The patch of target surface at stake here is part helix, part loop. It offers an exposed methionine set among glycines, a tryptophan nearby, a scattering of acidic and basic side chains, and a small greasy area beside a tyrosine. The target is a DUF6966 domain-containing protein from Bacteria, and the binder is a nanobody, a single antibody domain that reaches its target mainly through three loops, CDR1, CDR2 and CDR3. Every structure here is modeled, and every verdict on binding is a prediction drawn from the modeled interface, not a laboratory measurement.

Target sequence: MILRETTDILREIELLLESCKVGYAVIPKKYREELEKLSSDDSSGNQSVLSEIKRNMFAGMGSLNDVWISEDNGHVVKDEVSVNKELERLRNKLRQILENY

Starting nanobody: QVQLQESGGGLVAAGGSLRLSCAASGNTSIIGATGWYRQAPGKERELVASINTRGSTDYADSVKGRFTISRDNAKNTVYLAMASLKPEDTAVYYCAAVDLNVYTYSEGPYTPKVYWGQGTQVTVSS

Structure prediction before any mutation:
Amino acid sequence: MILRETTDILREIELLLESCKVGYAVIPKKYREELEKLSSDDSSGNQSVLSEIKRNMFAGMGSLNDVWISEDNGHVVKDEVSVNKELERLRNKLRQILENY
Amino acid sequence: QVQLQESGGGLVAAGGSLRLSCAASGNTSIIGATGWYRQAPGKERELVASINTRGSTDYADSVKGRFTISRDNAKNTVYLAMASLKPEDTAVYYCAAVDLNVYTYSEGPYTPKVYWGQGTQVTVSS
């Protein structure tokens, strides 16, 4: 189900970013919590949140597309290459789900 | 705190070129992305181009192929090279920088902290 898959990916992004003390983590957390509050039968409410995720996380300056994890950006990271590879994987997966919806 | 200083604006004939500079100072390590917005008289401010710390760039459709954004990390400066300028490119161009670790709640979605320059005028004569 697209809502469960979206919620799971948002949680993965949230946890990855939190583990590195990336402030952007509040955004996937916010949207995950909004989707968890909605009934799966509330198709209008769910569609509204999914549209907002598309608009706010994948367009414009300050979106998820701009997030990079590094000590230079004030983050806590042991393996910068590894964590950013995972972030890119999750970012692309979320984008693909939302584009197919 | 981050301060942004634009330069390079001016008057240029249609078909001409300009290069805008945005020099950042202060705690520049917090900047996740830098970009250019423009506002023409009677119009809303619009994103023109942005570049992030990954080197990923984004452009408004109206400037693709004509404008190039680039960054010199050693100078903490972002450039907008504008070529094939048209009268409709006339606007005040603003540099903006985003701190992706600071978000403000304003009774809606969290928004990132954005620092703005003062603006530089670009005028393209026909």

Residues are counted straight along each chain, not by an antibody numbering scheme. In the starting model, the binder's Tyr37, Leu47, Ser50 and Val98 gather around the target's Met61. Binder Asn52 and Arg54 reach the target's Asn65, Asp66, Trp68 and Glu88. From CDR3, Asn101 hydrogen-bonds near Gly23, Asn73 and His75, while Tyr103 and Tyr110 cover the greasy area at Val26 and Ile27. Each round below changes the incumbent, the best design so far.

What happens when a CDR2 asparagine becomes a long, positively charged arginine, N52R? The predicted effect is negative, and the starting design remains the incumbent. Asn52 hydrogen-bonds to the target's Asp66 and to the backbone of Asn65. With Arg52 the model settles on no reliable placement, so there are no new contacts to interpret. Arginine's charge might have been expected to suit Asp66, but its extra bulk may not fit here.

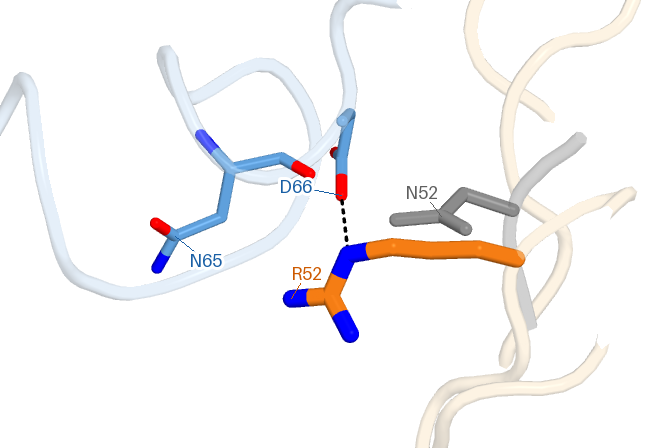
N52R in close-up, with the old side chain gray, the new one orange, and the target's Asn65 and Asp66 blue. Only one of the repeated predictions is pictured each time, with dashes for its possible hydrogen bonds; a bond that most other predictions lack is treated as absent in the text.

What does a side chain add at a CDR1 glycine, in the mutation G32N? It is predicted to be advantageous, and Asn32 is carried forward into the new incumbent. Gly32 only brushes the target's Asp66; Asn32 lies near both Asp66 and Asn73. Elsewhere, the binder's Ala33 now touches Met61, Leu47 touches Gly60 and Leu100 touches Tyr24. A small polar side chain plausibly suits these polar neighbors, though the direct contacts are light.

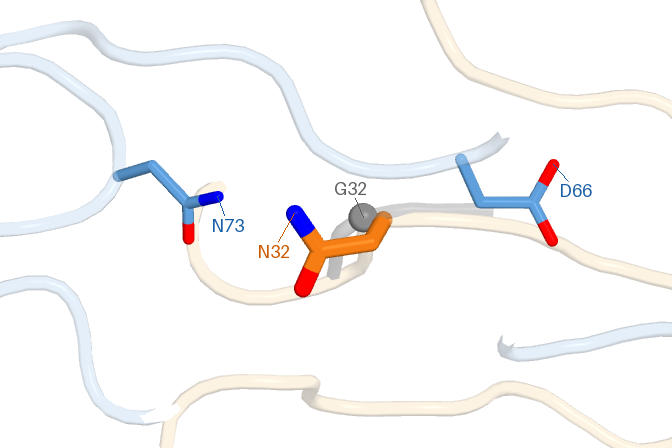
G32N beside the target's Asp66 and Asn73.

Can another CDR1 glycine give way to the largest side chain of all, in G35W? The predicted effect is strongly negative, and the incumbent stays. Gly35 sits close to the target's Met61 with little direct contact. Once tryptophan replaces it, the model no longer offers a dependable arrangement of the two proteins. The likely reason is size: a bulky ring system has to go where there was no side chain at all.

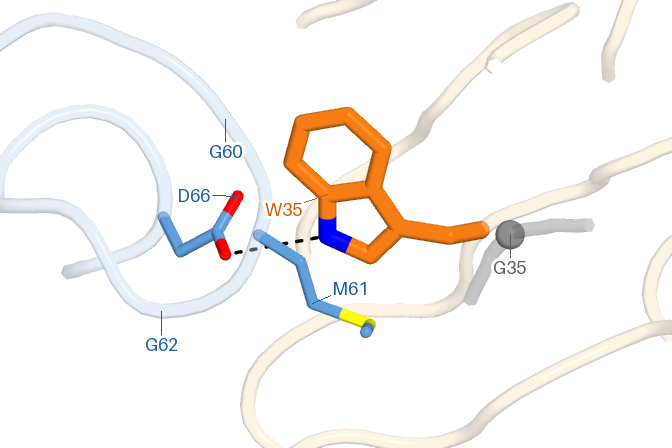
G35W near the target's Gly60, Met61, Gly62 and Asp66.

Would a longer greasy side chain at the start of CDR3, A96M, make more of the surface? It is predicted to be damaging, so Ala96 stays. The new Met96 does press against the target's Met61, which Ala96 merely neared. But the binder's Ala33 and Val98 lose their own contact with Met61, and Leu47 loses Gly60. The larger side chain seems to displace neighbors rather than add to them.

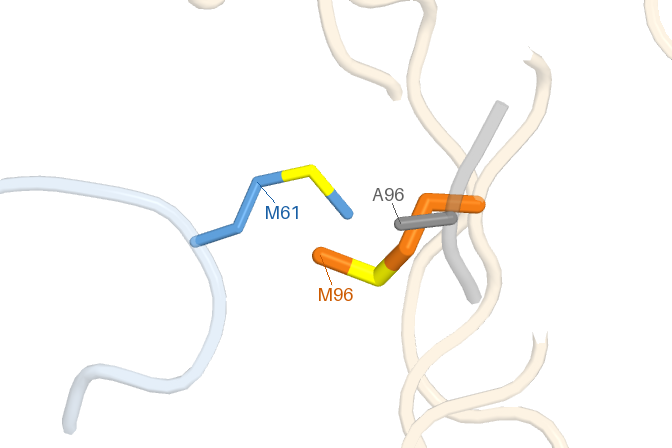
A96M and the target's Met61.

How does CDR2 fare when its arginine is swapped for an aromatic residue, R54Y? The predicted effect is negative, and Arg54 is kept. Arg54 lies against the target's Trp68 and forms a salt bridge with Glu88, despite having the like-charged Arg91 close by. Tyr54 keeps the tryptophan and gains a hydrogen bond to the backbone of Asn65, but it carries no positive charge to pair with Glu88. That lost pairing is the likeliest cost.

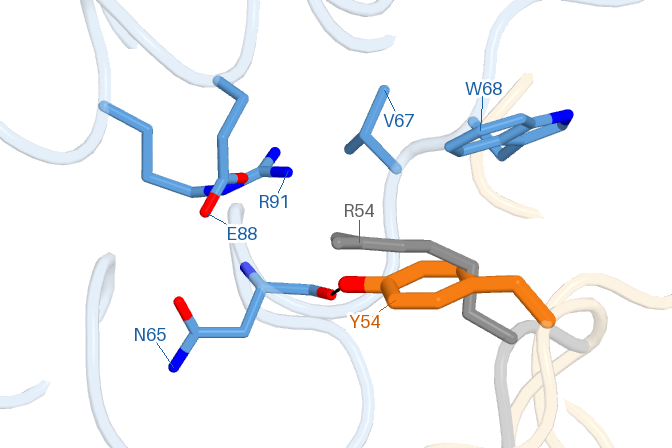
R54Y among the target's Asn65, Val67, Trp68, Glu88 and Arg91.

If asparagine sits at position 32 in CDR1, what about tyrosine, in N32Y? This mutation is predicted to be severely damaging, and Asn32 remains. On its own, Tyr32 looks productive, resting on the target's Asn73 and His75 and hydrogen-bonding to His75. Around it, though, Ala33 loses Met61, Leu100 loses Tyr24 and Asn101 loses a hydrogen bond to Asn73. The ring's bulk probably disturbs the neighboring contacts.

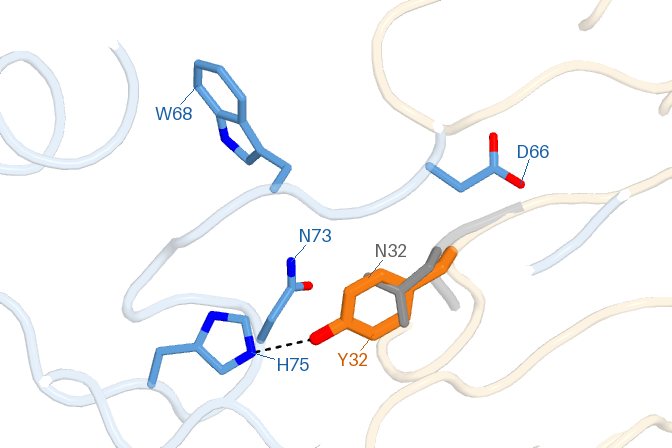
N32Y near the target's Asp66, Trp68, Asn73 and His75.

Does it matter which small polar residue stands at position 29 of CDR1, as tested by S29N? Apparently not much: the mutation is predicted to be tolerated, with no clear change, and the incumbent keeps Ser29. The serine side chain hydrogen-bonds to the backbone of the target's Asp72. Asn29 gives that up and only skims Asp72 and Asn73. That single hydrogen bond may therefore contribute little.

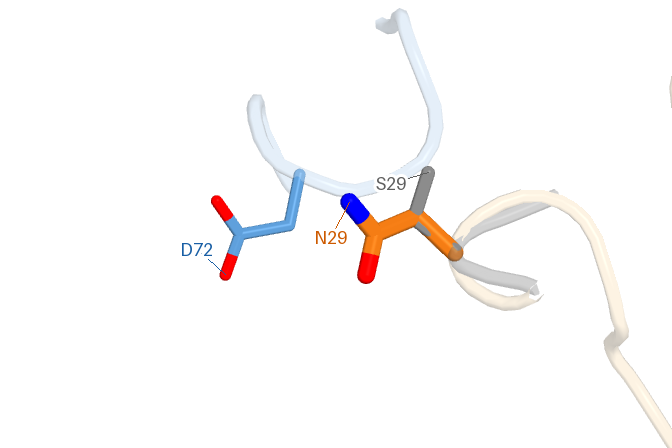
S29N and the target's Asp72.

What becomes of CDR3 when its asparagine is enlarged to tyrosine, N101Y? The predicted effect is negative, and Asn101 stays. Its side chain hydrogen-bonds to the target's Asn73 and His75 and to the backbone of Gly23 and Asn73. Tyr101 makes none of these bonds. CDR1 compensates in part, with new hydrogen bonds from Ile30 and Asn32, but Leu100 loses its contacts with Tyr24. Tyrosine is probably too large to replace the compact amide of asparagine.

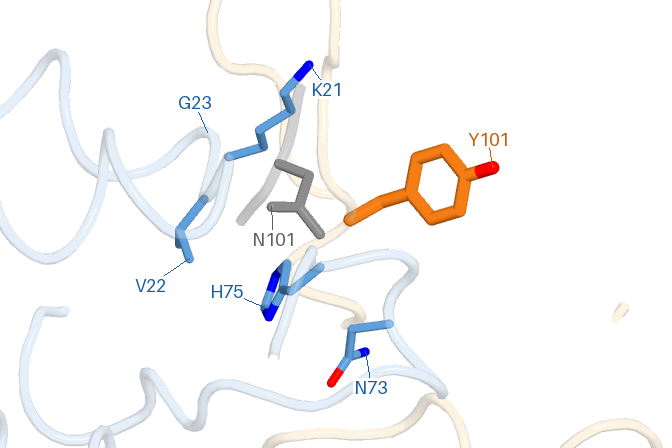
N101Y close to the target's Lys21, Val22, Gly23, Asn73 and His75.

Can CDR2 use a greasier side chain at position 53, in T53I? Here the predicted effect is positive, and Ile53 joins Asn32 in the incumbent. Thr53 hardly meets the target's Trp68, whereas Ile53 lies against both Trp68 and Asn73. In CDR1, the backbones of Ser29 and Ile30 now hydrogen-bond to Asn73, and the Asn32 side chain bonds to the backbone of Asp66. A greasy side chain beside a tryptophan is a sensible match, and it may help steady this edge of the interface.

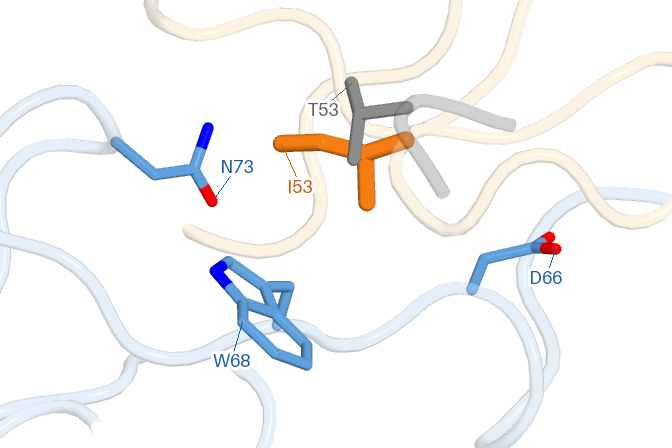
T53I facing the target's Asp66, Trp68 and Asn73.

Late in CDR3, what does replacing a rigid proline with threonine do, in P109T? It is predicted to be advantageous, so Thr109 is carried forward with Asn32 and Ile53. Neither the proline nor the threonine keeps a steady contact with the target. The contacts do not explain the gain; a change in how the loop holds itself is possible, but nothing here shows it.

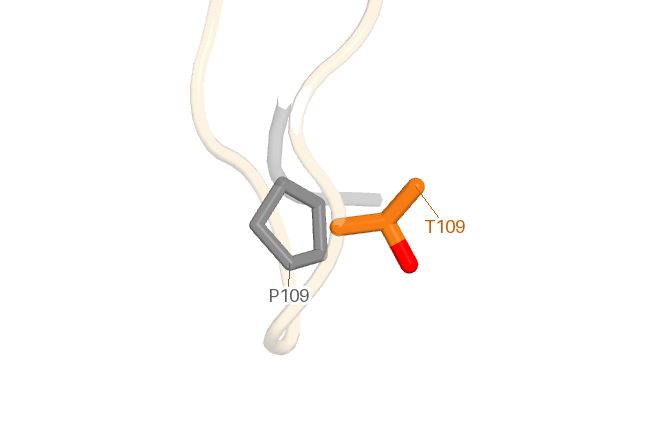
P109T, with no target residue near enough to be drawn.

Might a flat aromatic ring do better than leucine in the middle of CDR3, as in L100F? The model says no, by a wide margin: the mutation is predicted to be highly damaging, and Leu100 stays. The backbone hydrogen bond to the target's Tyr24 survives, as does contact with Gly62 and Asp66. Phe100 trades packing against Tyr24 for Val67, and the backbone hydrogen bonds from Ser29 and Ile30 to Asn73 disappear. The larger ring may fit this spot poorly.

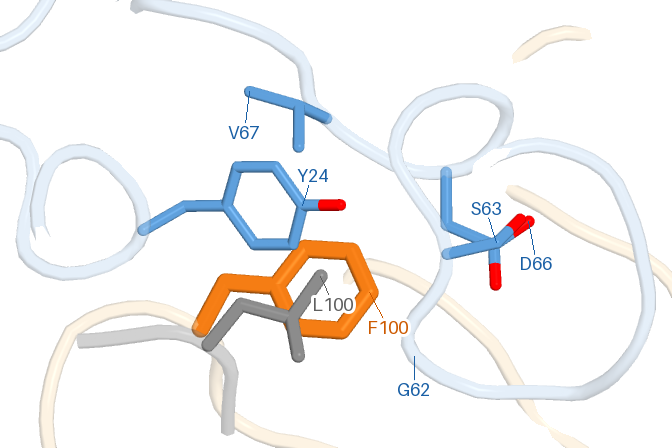
L100F and the target's Tyr24, Gly62, Ser63, Asp66 and Val67.

What if Asn32 keeps nearly the same size but takes on a negative charge, in N32D? The mutation is predicted to be tolerated, leaving binding about level and the incumbent unchanged. Asp32 still hydrogen-bonds to the target's Asn73 but loses the bond to the backbone of Asp66. The Ser29 and Ile30 backbone bonds to Asn73 also go, while Leu100 gains contact with Val67. The similar size of the two side chains may explain why the change is accepted.

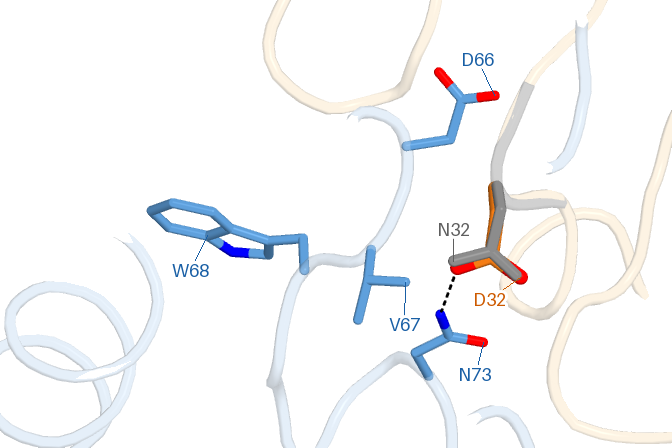
N32D near the target's Asp66, Val67, Trp68 and Asn73.

Does N52R, the very first mutation, read differently now that Asn32, Ile53 and Thr109 are in place? The verdict is again a negative predicted effect, and Asn52 stays. This time the pose is clear: Arg52 forms a salt bridge with the target's Asp66 and keeps a hydrogen bond to the backbone of Asn65. Meanwhile its neighbor Arg54 loses its own bond to Asn65 and its salt bridge with Glu88. Two nearby positive charges may compete, so one pairing is gained at the expense of another.

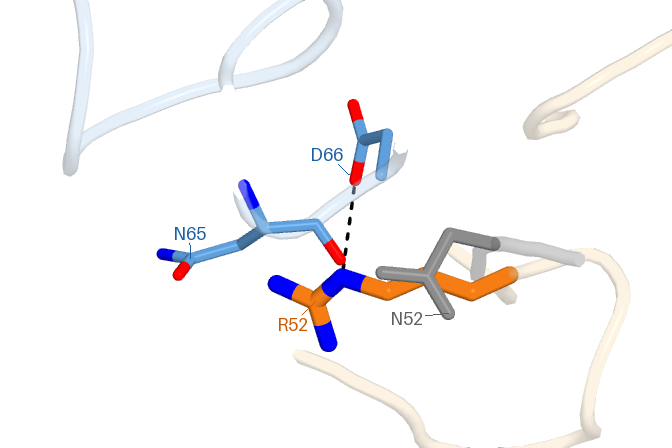
N52R on the later incumbent, with the target's Asn65 and Asp66.

In CDR1, is the greasy side chain of Ile30 needed, or will a polar one serve, in I30Q? The swap is predicted to be tolerated, with little to separate the two, and the incumbent keeps Ile30. The contact at this position is a hydrogen bond from the binder's backbone to the target's Asn73, and it remains with Gln30. Asn101 also gains a bond to Asn73. Because the backbone makes the contact, the choice of side chain may matter less.

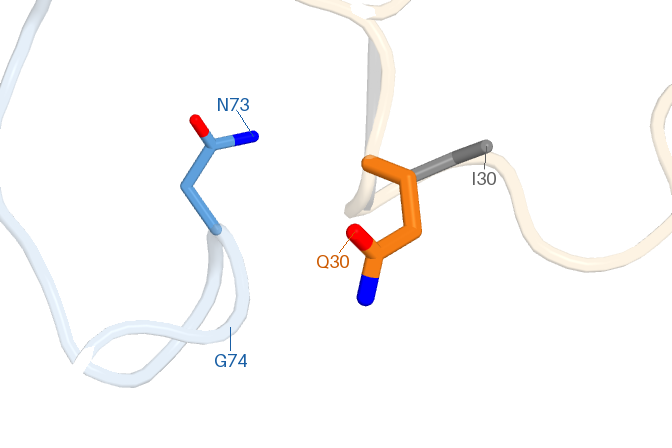
I30Q beside the target's Asn73 and Gly74.

Would isoleucine in place of a small serine in CDR2, S50I, improve the fit? Binding is predicted to be roughly unchanged, so the mutation counts as tolerated and Ser50 stays. Both residues touch the target's Met61, but with Ile50 present, the binder's Leu47 loses its contact there. One greasy contact seems to replace another, which would leave little net gain.

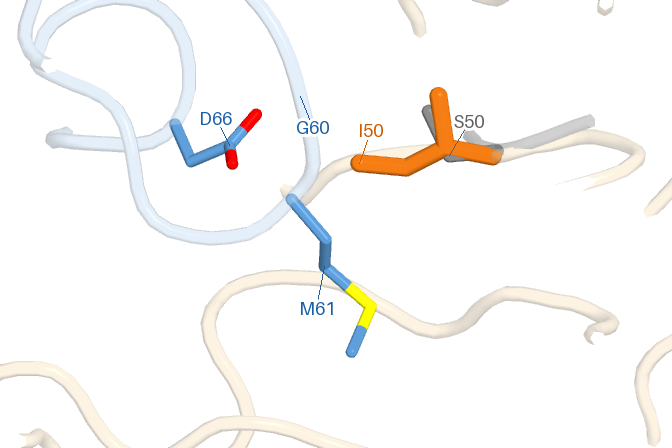
S50I near the target's Gly60, Met61 and Asp66.

How does CDR1 take to a proline, in A33P? It is predicted to be damaging, and Ala33 is retained. Pro33 touches more of the target than alanine does, reaching Met61 and Gly62 as well as Asp66. Yet Ser29 loses its hydrogen bonds to Asp72 and Asn73, and Asn32 loses its bond to Asn73. Proline restricts the backbone, which may keep the loop from holding those bonds.

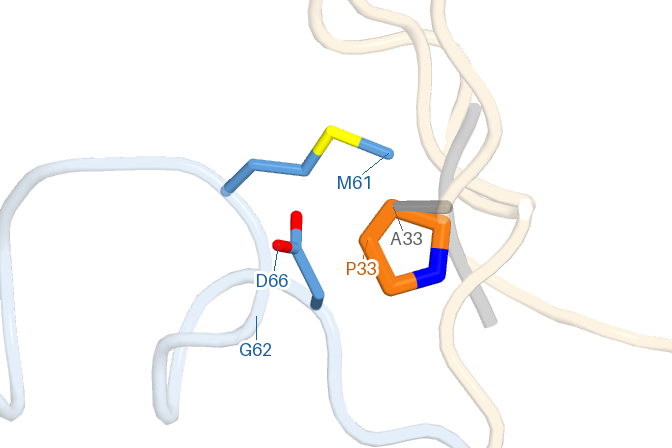
A33P and the target's Met61, Gly62 and Asp66.

Near the end of CDR3, does trimming a threonine to serine matter, in T111S? It is predicted to be tolerated, with no real difference, and Thr111 remains. Neither residue makes a steady contact with the target, and the two are chemically alike, so a quiet result is unsurprising.

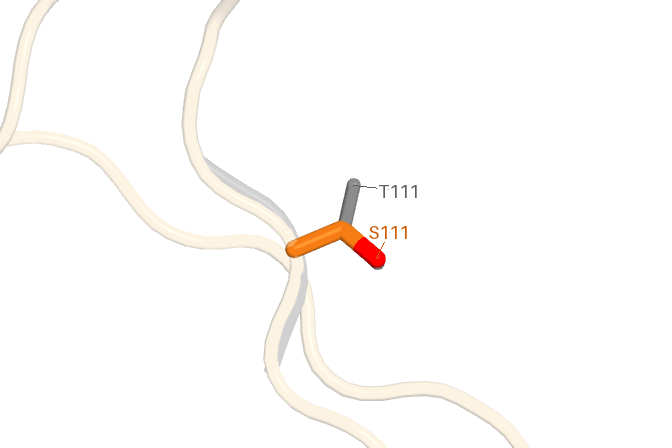
T111S, with no target residue near enough to be drawn.

Tryptophan has been tried at position 35 in CDR1; what of tyrosine, in G35Y? The predicted effect is again severely negative, and Gly35 stays. Tyr35 collects contacts of its own: it packs against the target's Met61 and hydrogen-bonds to Asp66 and the backbone of Gly62. But Leu47 loses Met61, and Ser29 and Ile30 lose their backbone bonds to Asn73. As with tryptophan, bulk is the likely problem, and the new bonds do not make up for it.

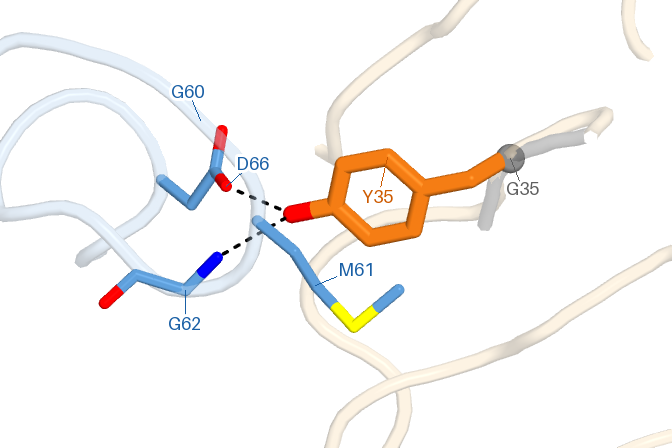
G35Y among the target's Gly60, Met61, Gly62 and Asp66.

Could a polar side chain take over from Leu100 in CDR3, in L100N? The predicted effect is negative, and the incumbent holds. Asn100 preserves the backbone bond to the target's Tyr24 and adds hydrogen bonds to the backbone of Gly62 and Ser63, but it loses its packing against Asp66. The smaller, polar side chain probably gives up greasy contact that the added bonds do not repay.

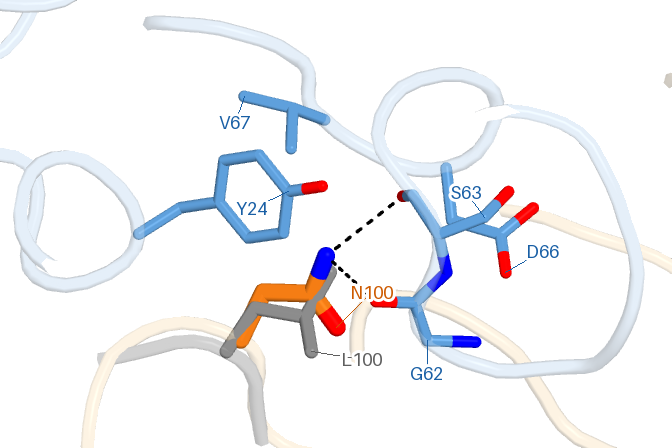
L100N near the target's Tyr24, Gly62, Ser63, Asp66 and Val67.

The best design overall is therefore the starting nanobody with G32N/T53I/P109T, and it is predicted to bind far better than the start.

Final nanobody: QVQLQESGGGLVAAGGSLRLSCAASGNTSIINATGWYRQAPGKERELVASINIRGSTDYADSVKGRFTISRDNAKNTVYLAMASLKPEDTAVYYCAAVDLNVYTYSEGTYTPKVYWGQGTQVTVSS

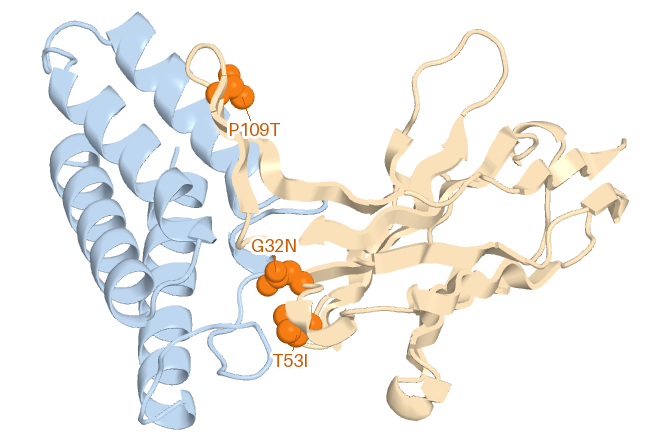
The whole final complex, with the target pale blue, the binder pale orange, and the side chains that differ from the start shown as orange spheres.

What does this target want from a binder? Around Met61, the predictions favor compactness. Position 35 should stay glycine, since both large aromatics fare very badly there, and position 96 does better with alanine than methionine. Position 50 accepts either serine or isoleucine. Leucine is the best of the three residues tried at position 100, where a bigger ring and a smaller polar group both lose out.

Along the polar stretch, the predictions favor asparagine at position 52 for Asn65 and Asp66, arginine at 54 for Glu88 and Trp68, and asparagine at 101 for Gly23, Asn73 and His75. Position 32 wants something small and polar: asparagine improves on glycine, aspartate is about as good, and tyrosine is far worse. Isoleucine at 53 is favored beside Trp68 and Asn73. Positions 29 and 30 are forgiving in the swaps tried, but proline at 33 is best avoided. Threonine at 109 is favored for reasons the contacts do not reveal.

Tyr103 and Tyr110 cover the greasy area around Val26 and Ile27, and Tyr37, Leu47 and Val98 help surround Met61. None of these five was varied, so their importance is inferred only from their contacts. The broader lesson is to judge a mutation by the whole interface: several side chains here gain contacts of their own while their neighbors lose theirs, and the predicted effect is still negative.